Reading a Minibinder Interface on a Peroxiredoxin

The binder covers an exposed strand of its target, the loops and helices around that strand, and a neighboring hydrophobic patch. The target is a thioredoxin-dependent peroxiredoxin from Myxococcales, possibly one domain of the full protein, and the binder is a 67-residue miniprotein. All structures and binding effects here come from prediction, not from experiment.

Target sequence: MKPSALAGKHLVLYFYPKDETPGCTKEACAFRDAWKELEQANVVLVGLSTDSLESHKKFAENHKLPFHLVSDEDGAIAKAYGVPSTLGRLARQTIVIGPDGKVKKIYRSVDVSQHAAEIVADVKS

Starting binder: QERPALLSSKEFREAVRLIEKQNPDEVEEIDIRIPRDISPEKAELLRILLRPPLQESRVKRIRFRYR

A model of the two together, with the target as the first chain:
């Protein structure tokens, strides 16, 4: 795959501390509720935490999450993207990568009540 | 995106190791060998995740080759 705009898609990587906690569930469900808008904007949405694949499978089933979930058990992906972790939990940060394959914006501080809406606005701009 | 994929960092870490062996500051194309049982959806997600860490390298293209 070329890093060019051929794919025409944004990539949104949202890192979060842990499946099934209230804040992480609120964040995931907000993205789910915005899914039609994200799909129409050609967004590939990926949630990442250090939870196991089995935990992610249950989390997605329990809340009907339609987007990708990645098990970063050893933190290798978070490290590659500069997302810190503390005691095995990833910081709540989101990285938006534009259609050209370059980082468009990094959210180092996330308010879960507003985040899905701000991502939708970001990818449409 | 028709089917959500579940991916682990094991595949990502191995791909990073293979990229580092191919001198990404000196080449524009990297070949990564992946297991035959990886679905196209997981392979595409892996390619997508590898691209931004390489943005400051010379690498323009990541090519997957199944074993």
């Amino acid at each position: 795959m070329k890093p060019s705009a051929l794919a025409g898609k944004h990539l949104v990587l949202y890192f979060y501390p842990k499946d099934e906690t209230p804040g992480c569930t609120k964040e995931a469900c907000a993205f789910r509720d915005a899914w039609k808008e994200l799909e129409q904007a050609n967004v590939v949405l990926v949630g990442l935490s250090t939870d196991s694949l089995e935990s992610h499978k249950k989390f997605a089933e329990n809340h009907k999450l339609p987007f990708h979930l990645v098990s970063d058990e050893d933190g290798a992906i978070a490290k590659a993207y500069g997302v810190p972790s503390t005691l095995g939990r990833l910081a709540r940060q989101t990285i938006v990568i534009g259609p050209d394959g370059k980082v468009k914006k990094i959210y180092r501080s996330v308010d879960v009540s507003q985040h899905a809406a701000e991502i939708v606005a970001d990818v449409k701009s | 995106q028709e089917r959500p994929a579940l991916l682990s960092s094991k595949e990502f870490r191995e791909a990073v190791r293979l990229i580092e062996k191919q001198n990404p500051d000196e080449v524009e194309e990297i070949d990564i060998r992946i297991p035959r049982d990886i679905s196209p959806e997981k392979a595409e997600l892996l390619r997508i995740l590898l691209r931004p860490p390489l943005q400051e390298s010379r690498v323009k293209r990541i090519r997957f080759r199944y074993r």

Each trial makes substitutions in the binder and is compared with the reference, the best design up to that point.

Problem 1. Gln1, at the binder's tip, only grazes target Glu39. What does Q1S do?

Solution. Predicted affinity is essentially unchanged, and the reference stays. Ser1 makes no lasting contact, so the glutamine probably contributes little.

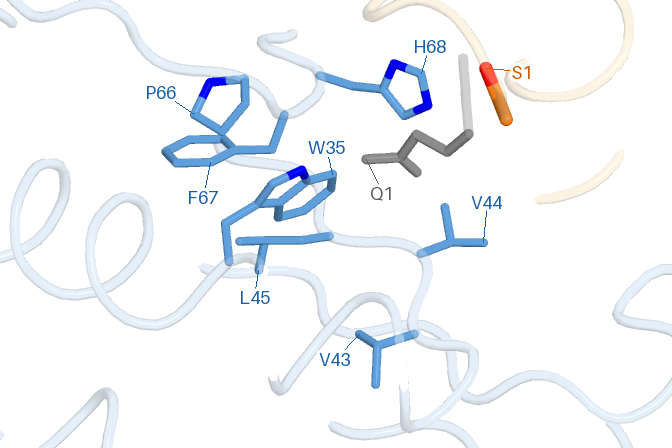
Q1S near target Trp35, Pro66 and His68, with the old side chain gray, the new one orange and target residues blue. Dashes in these pictures mark polar contacts in a single prediction; the description keeps to bonds found in a majority of the models.

Problem 2. In the binder's second helix, Leu45 rests against target His68 and Arg51 against target Pro3. How does L45A with R51H fare?

Solution. The variant is a poorer predicted binder and is dropped. It has no reliable pose from which to read contacts. Shortening Leu45 may remove useful packing, but its effect cannot be separated from that of R51H.

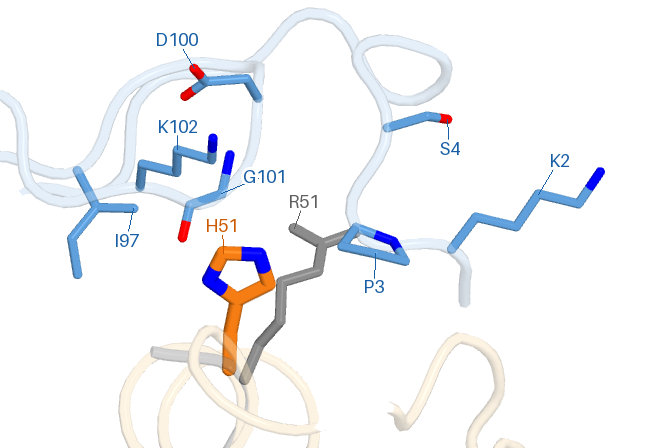
R51H overlaid on the reference pose, near target Pro3, Asp100 and Gly101.

Problem 3. Binder Leu6, in the first strand, touches target Lys57. Ser9, in the following loop, pairs its backbone with target Ser71, hydrogen-bonds to Asp74 and lies against Asp72 and Ile77. What follows from L6F with S9N?

Solution. Predicted affinity is higher, and this becomes the reference. Phe6 spreads across target Leu53, His56, Lys57, Ala60 and Leu69. Asn9 keeps the serine's contacts and adds a hydrogen bond to Asp72. The ring plausibly covers more nonpolar surface while the amide suits the acidic loop, so either could be responsible.

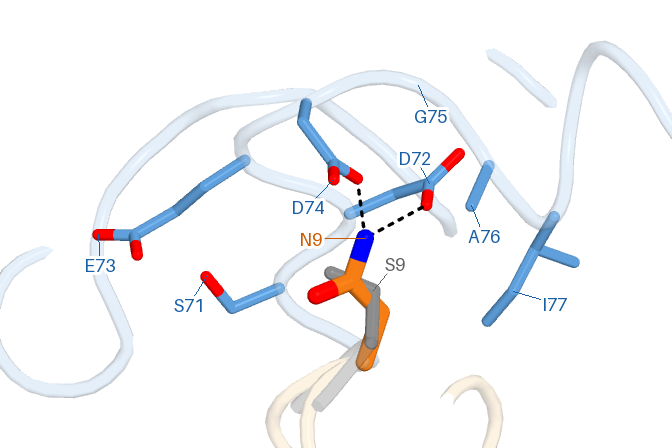
S9N beside target Ser71, Asp72, Asp74 and Ile77.

Problem 4. Binder Ile34, in the second strand, has no steady target contact, while Ile48, in the second helix, sits against target Ala5, Leu6 and Leu11. What is the effect of I34V with I48S?

Solution. The pair gives a better predicted binder and is carried forward. Val34 stays off the target, and Ser48 only brushes target Leu11 and Val44. The pose shifts: binder Pro52 reaches Leu11, while Pro4, Phe12 and Arg13 give up some packing. A smaller residue may let the binder settle differently, but the contacts do not clearly explain the gain.

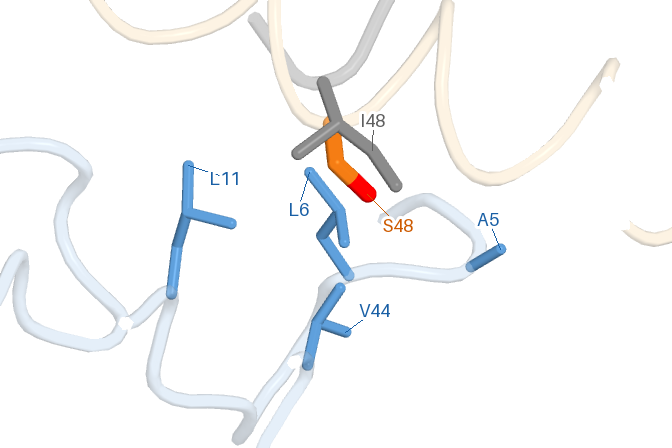
I48S with target Ala5, Leu6, Leu11 and Val44.

Problem 5. Binder Ser8 ends the first strand and touches target Leu53. How does S8D compare?

Solution. This substitution alone raises predicted affinity and joins the reference. Asp8 still touches Leu53, with no new polar partner. Binder Pro4 regains target Phe67, Phe12 regains Ala80 and Arg13 meets Ala76, while Pro52 leaves Leu11. The benefit may therefore come indirectly, through the seating of the strand and first helix.

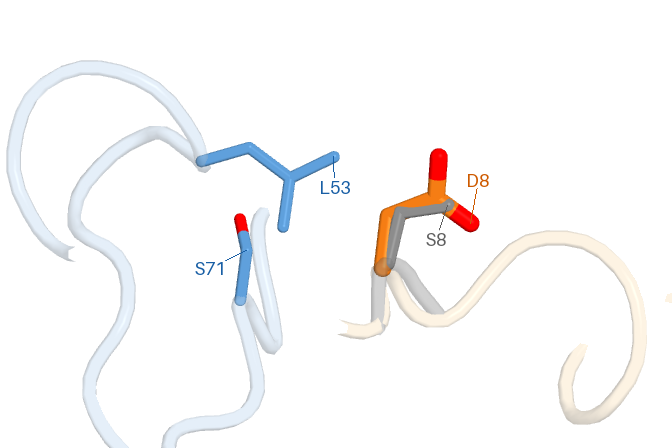
S8D next to target Leu53 and Ser71.

Problem 6. Binder Pro4 lies on target Pro66 and Phe67. Binder Ala5 packs against His68 and uses its backbone to hydrogen-bond with His68 and Leu69. Glu44 grazes target Ala5, and Ile62 has no steady contact. What happens with P4F, A5H, E44I and I62E?

Solution. Predicted affinity is far lower, so all are discarded. Phe4 merely skims His68, and His5 keeps the Leu69 pairing but loses its hold on His68. Ile44 meets target Leu6, and Glu62 brushes Lys2. Disturbing the start of the paired strand is a likely cause, though no single substitution is isolated.

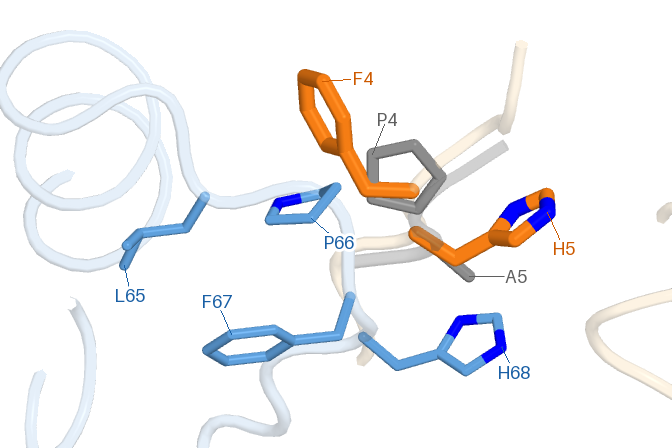
A5H and P4F beside target Pro66, Phe67 and His68.

Problem 7. In the binder's second helix, Arg51 now has only glancing contact with target Pro3 and Leu6, and Leu54 has no steady contact. What do R51L and L54I bring?

Solution. They make a better predicted binder, the new reference. Leu51 nestles against target Ala5, Leu6 and Gly101, while Ile54 stays off the target. Leucine probably suits this nonpolar spot better than a long charged side chain, although L54I may contribute too.

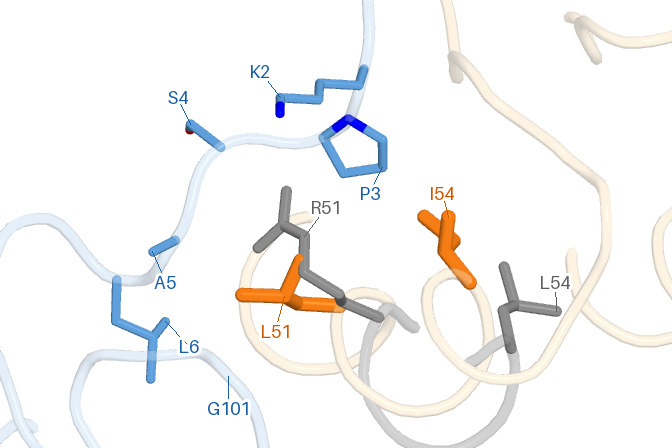
R51L and L54I, with target Pro3, Ala5, Leu6 and Gly101.

Problem 8. Binder Ala5 packs against target His68 and makes backbone hydrogen bonds to His68 and Leu69. What does A5I do?

Solution. Predicted affinity holds level, and the reference stays. Ile5 preserves the alanine's contacts. Binder Pro53 gains target Tyr81, but Pro4 loses Phe67, Leu45 loses Val46 and Ser48 loses Leu11. Isoleucine favors strands and seems to fit without adding much.

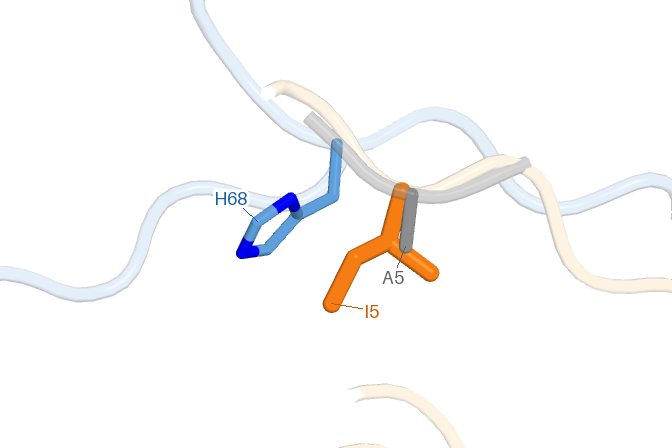
A5I against target His68.

Problem 9. Binder Gln55, in the second helix, hydrogen-bonds to the backbone of target Asp100 and touches Gly101. What if Q55E accompanies A5I, at the His68 and Leu69 contact?

Solution. The variant is a comparable predicted binder and is not adopted. Ile5 behaves as before, while Glu55 loses the hydrogen bond and only skims Gly101. Glutamate lacks glutamine's amide donor, but that bond appears to be worth little.

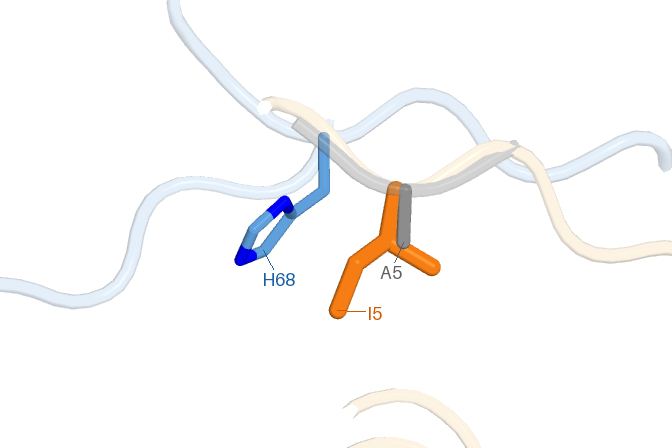
A5I and its target neighbor His68.

Problem 10. Binder Glu2, in the opening loop, has no steady contact. How does E2P fare together with A5I, beside target His68?

Solution. There is no clear change in predicted affinity, and the reference stands. Pro2 lightly touches target Glu39 and Pro66, and Ile5 keeps the strand pairing. The binder's tip again seems to matter little.

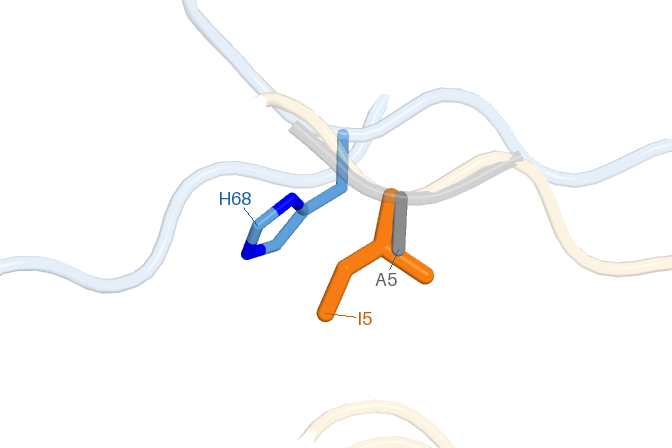
A5I alongside target His68.

Problem 11. Binder Asp31 in the second strand, Ala43 in the second helix and Val59 in a loop all lack steady target contacts. What comes of D31E, A43I and V59I combined with A5I at the His68 contact?

Solution. Predicted affinity is higher, and all four enter the reference. Glu31, Ile43 and Ile59 remain off the target, and Ile5 makes its usual contacts. Since A5I alone is neutral, the gain presumably involves the others, perhaps through the binder's own fold. The interface does not explain it.

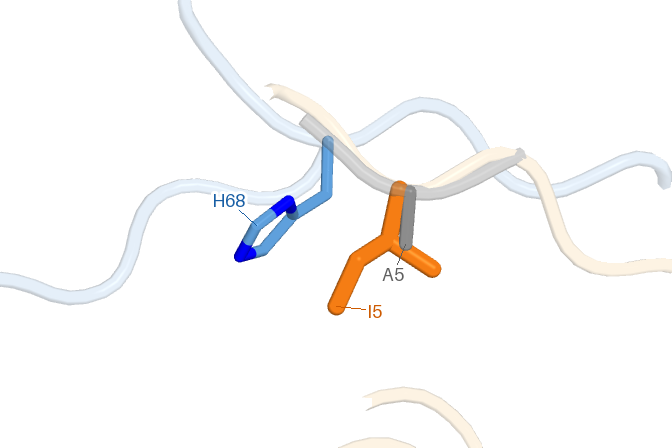
A5I shown with target His68.

Problem 12. Binder Pro4 rests on target Pro66. Asn9 hydrogen-bonds with Ser71, Asp72 and Asp74, and Phe12, in the first helix, covers Ile77, Ala80 and Tyr81. Ile62 has no steady contact. What is the result of P4V, N9Y, F12M and I62S?

Solution. This is a far poorer predicted binder and is set aside. No dependable pose emerges. Tyrosine may be too bulky for the acidic loop, and methionine may cover the hydrophobic patch less well, but the blame cannot be apportioned.

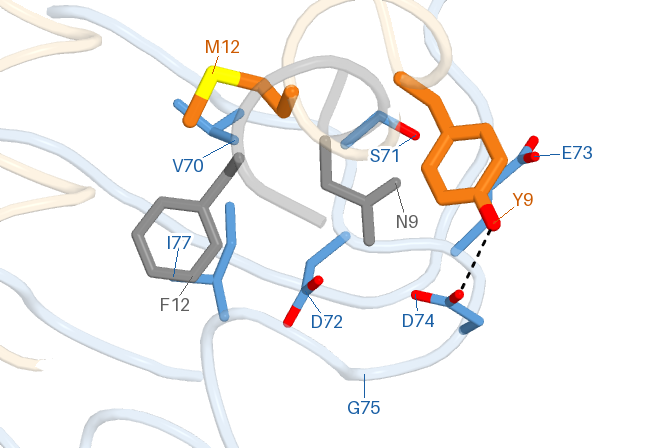
N9Y and F12M near target Ser71, Asp72, Asp74 and Ile77.

Problem 13. Binder Gln55 engages target Asp100 and Gly101, while its helical neighbor Glu56 has no steady contact. What do Q55E and E56K do?

Solution. Predicted affinity stays about where it is, so the reference is retained. Glu55 trades its contacts for a faint touch on target Lys102, and Lys56 finds no partner. This edge appears tolerant of charge changes.

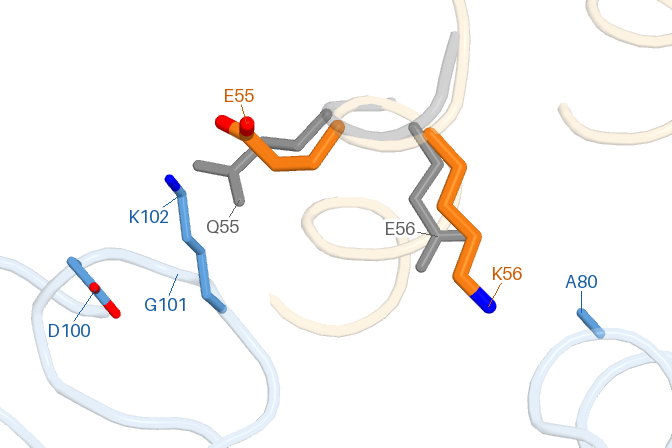
Q55E and E56K, with target Asp100, Gly101 and Lys102.

Problem 14. Binder Asn9 hydrogen-bonds along the target's Ser71 to Asp74 segment. Arg13, in the first helix, forms a salt bridge with Asp74 and touches Ala76. How does N9H with R13Y compare?

Solution. Predicted affinity falls steeply, and the pair is rejected. The complex cannot be placed with confidence. Both substitutions put rings where partners of Asp74 stood, and tyrosine cannot form the salt bridge, so disruption at the acidic loop is a reasonable inference.

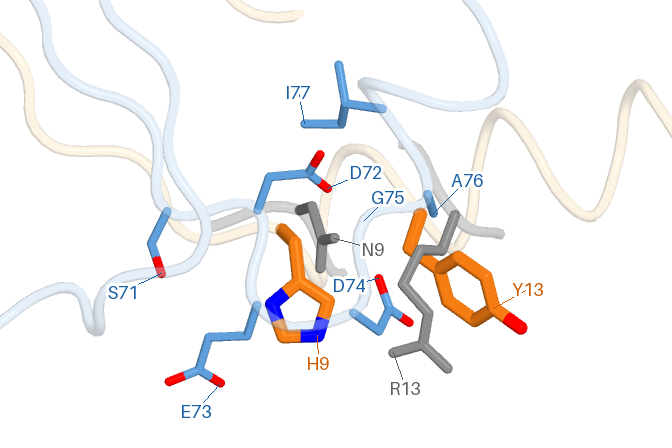
N9H and R13Y by target Asp72, Asp74 and Ala76.

Problem 15. Binder Glu26 lies in a loop with no steady target contact, and Gln55 meets target Asp100 and Gly101. What follows from E26G with Q55E?

Solution. The variant is neither a better nor a poorer predicted binder, and the reference remains. Gly26 stays off the target, Glu55 grazes Lys102, and binder Leu51 loses target Ala5. The Gln55 hydrogen bond again looks dispensable.

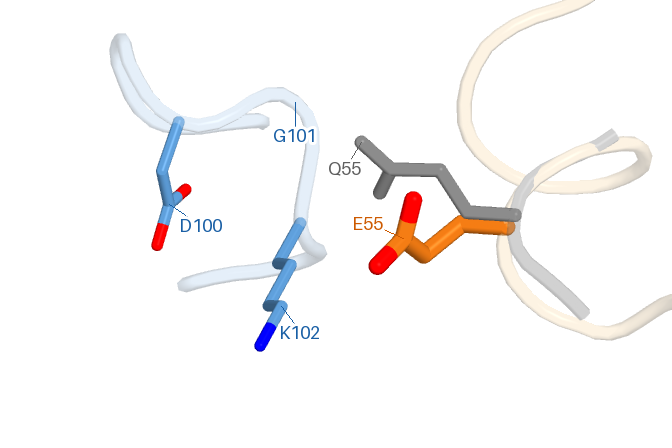
Q55E near target Asp100, Gly101 and Lys102.

Problem 16. Binder Gln1 brushes target Trp35 and Glu39, and Phe12 covers Ile77, Ala80 and Tyr81. Arg47, in the second helix, has no steady contact, and Arg61, in the third strand, grazes target Met1. What happens with Q1M, F12S, R47P and R61L?

Solution. The result is a much poorer predicted binder, with no trustworthy pose, and it is dropped. Serine removes a large nonpolar contact, and proline may break the helix. Either could account for the loss, and the other substitutions cannot be cleared.

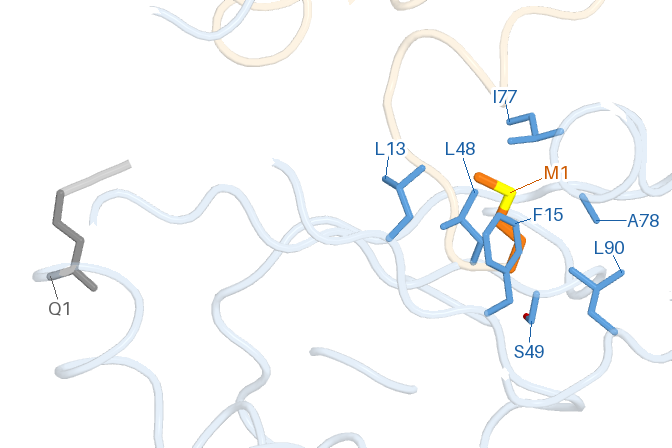
Q1M overlaid on the reference pose, with target Leu13, Phe15, Leu48 and Ile77.

The best design is the reference from trial 11, a far better predicted binder than the start, with a confidently modelled interface. It carries A5I, L6F, S8D, S9N, D31E, I34V, A43I, I48S, R51L, L54I and V59I.

Final binder: QERPIFLDNKEFREAVRLIEKQNPDEVEEIEIRVPRDISPEKIELLRSLLLPPIQESRIKRIRFRYR

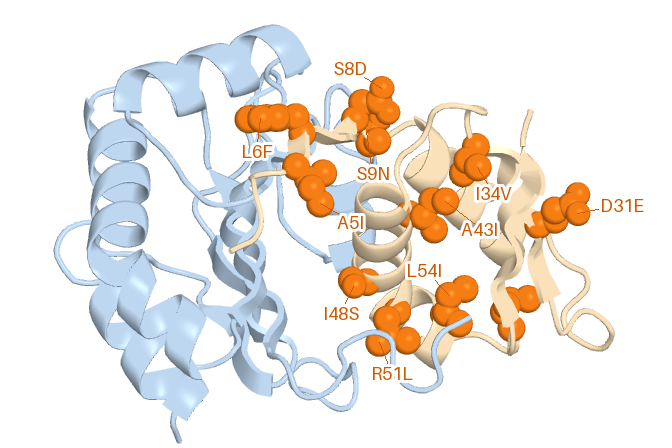
The final complex, with the target pale blue, the binder pale orange and side chains that differ from the start as orange spheres.

The predictions favor a binder whose positions 5 to 9 pair by their backbone along target His68 to Ser71. That strand does well with proline just before it, alanine or isoleucine at 5, phenylalanine at 6 against the target's Leu53 to Ala60 helix, and aspartate at 8. At the acidic Asp72 and Asp74 loop, they favor a compact hydrogen-bonding residue at 9, such as asparagine, and arginine at 13.

The favored nonpolar contacts are binder Phe12 on target Ile77, Ala80 and Tyr81, Leu45 on His68, Leu49 on Leu13, Leu51 on Ala5, Leu6 and Gly101, and Pro52 on Tyr81 and Ile97. Position 48 can be small, and the tip and position 55 tolerate the modest changes tried.

The predictions argue against rings at 9, replacing Pro4, Phe12 or Arg13, histidine at 5 or 51, shrinking Leu45, and proline at 47. Each warning comes from combined substitutions, so it marks a risk rather than an established cause.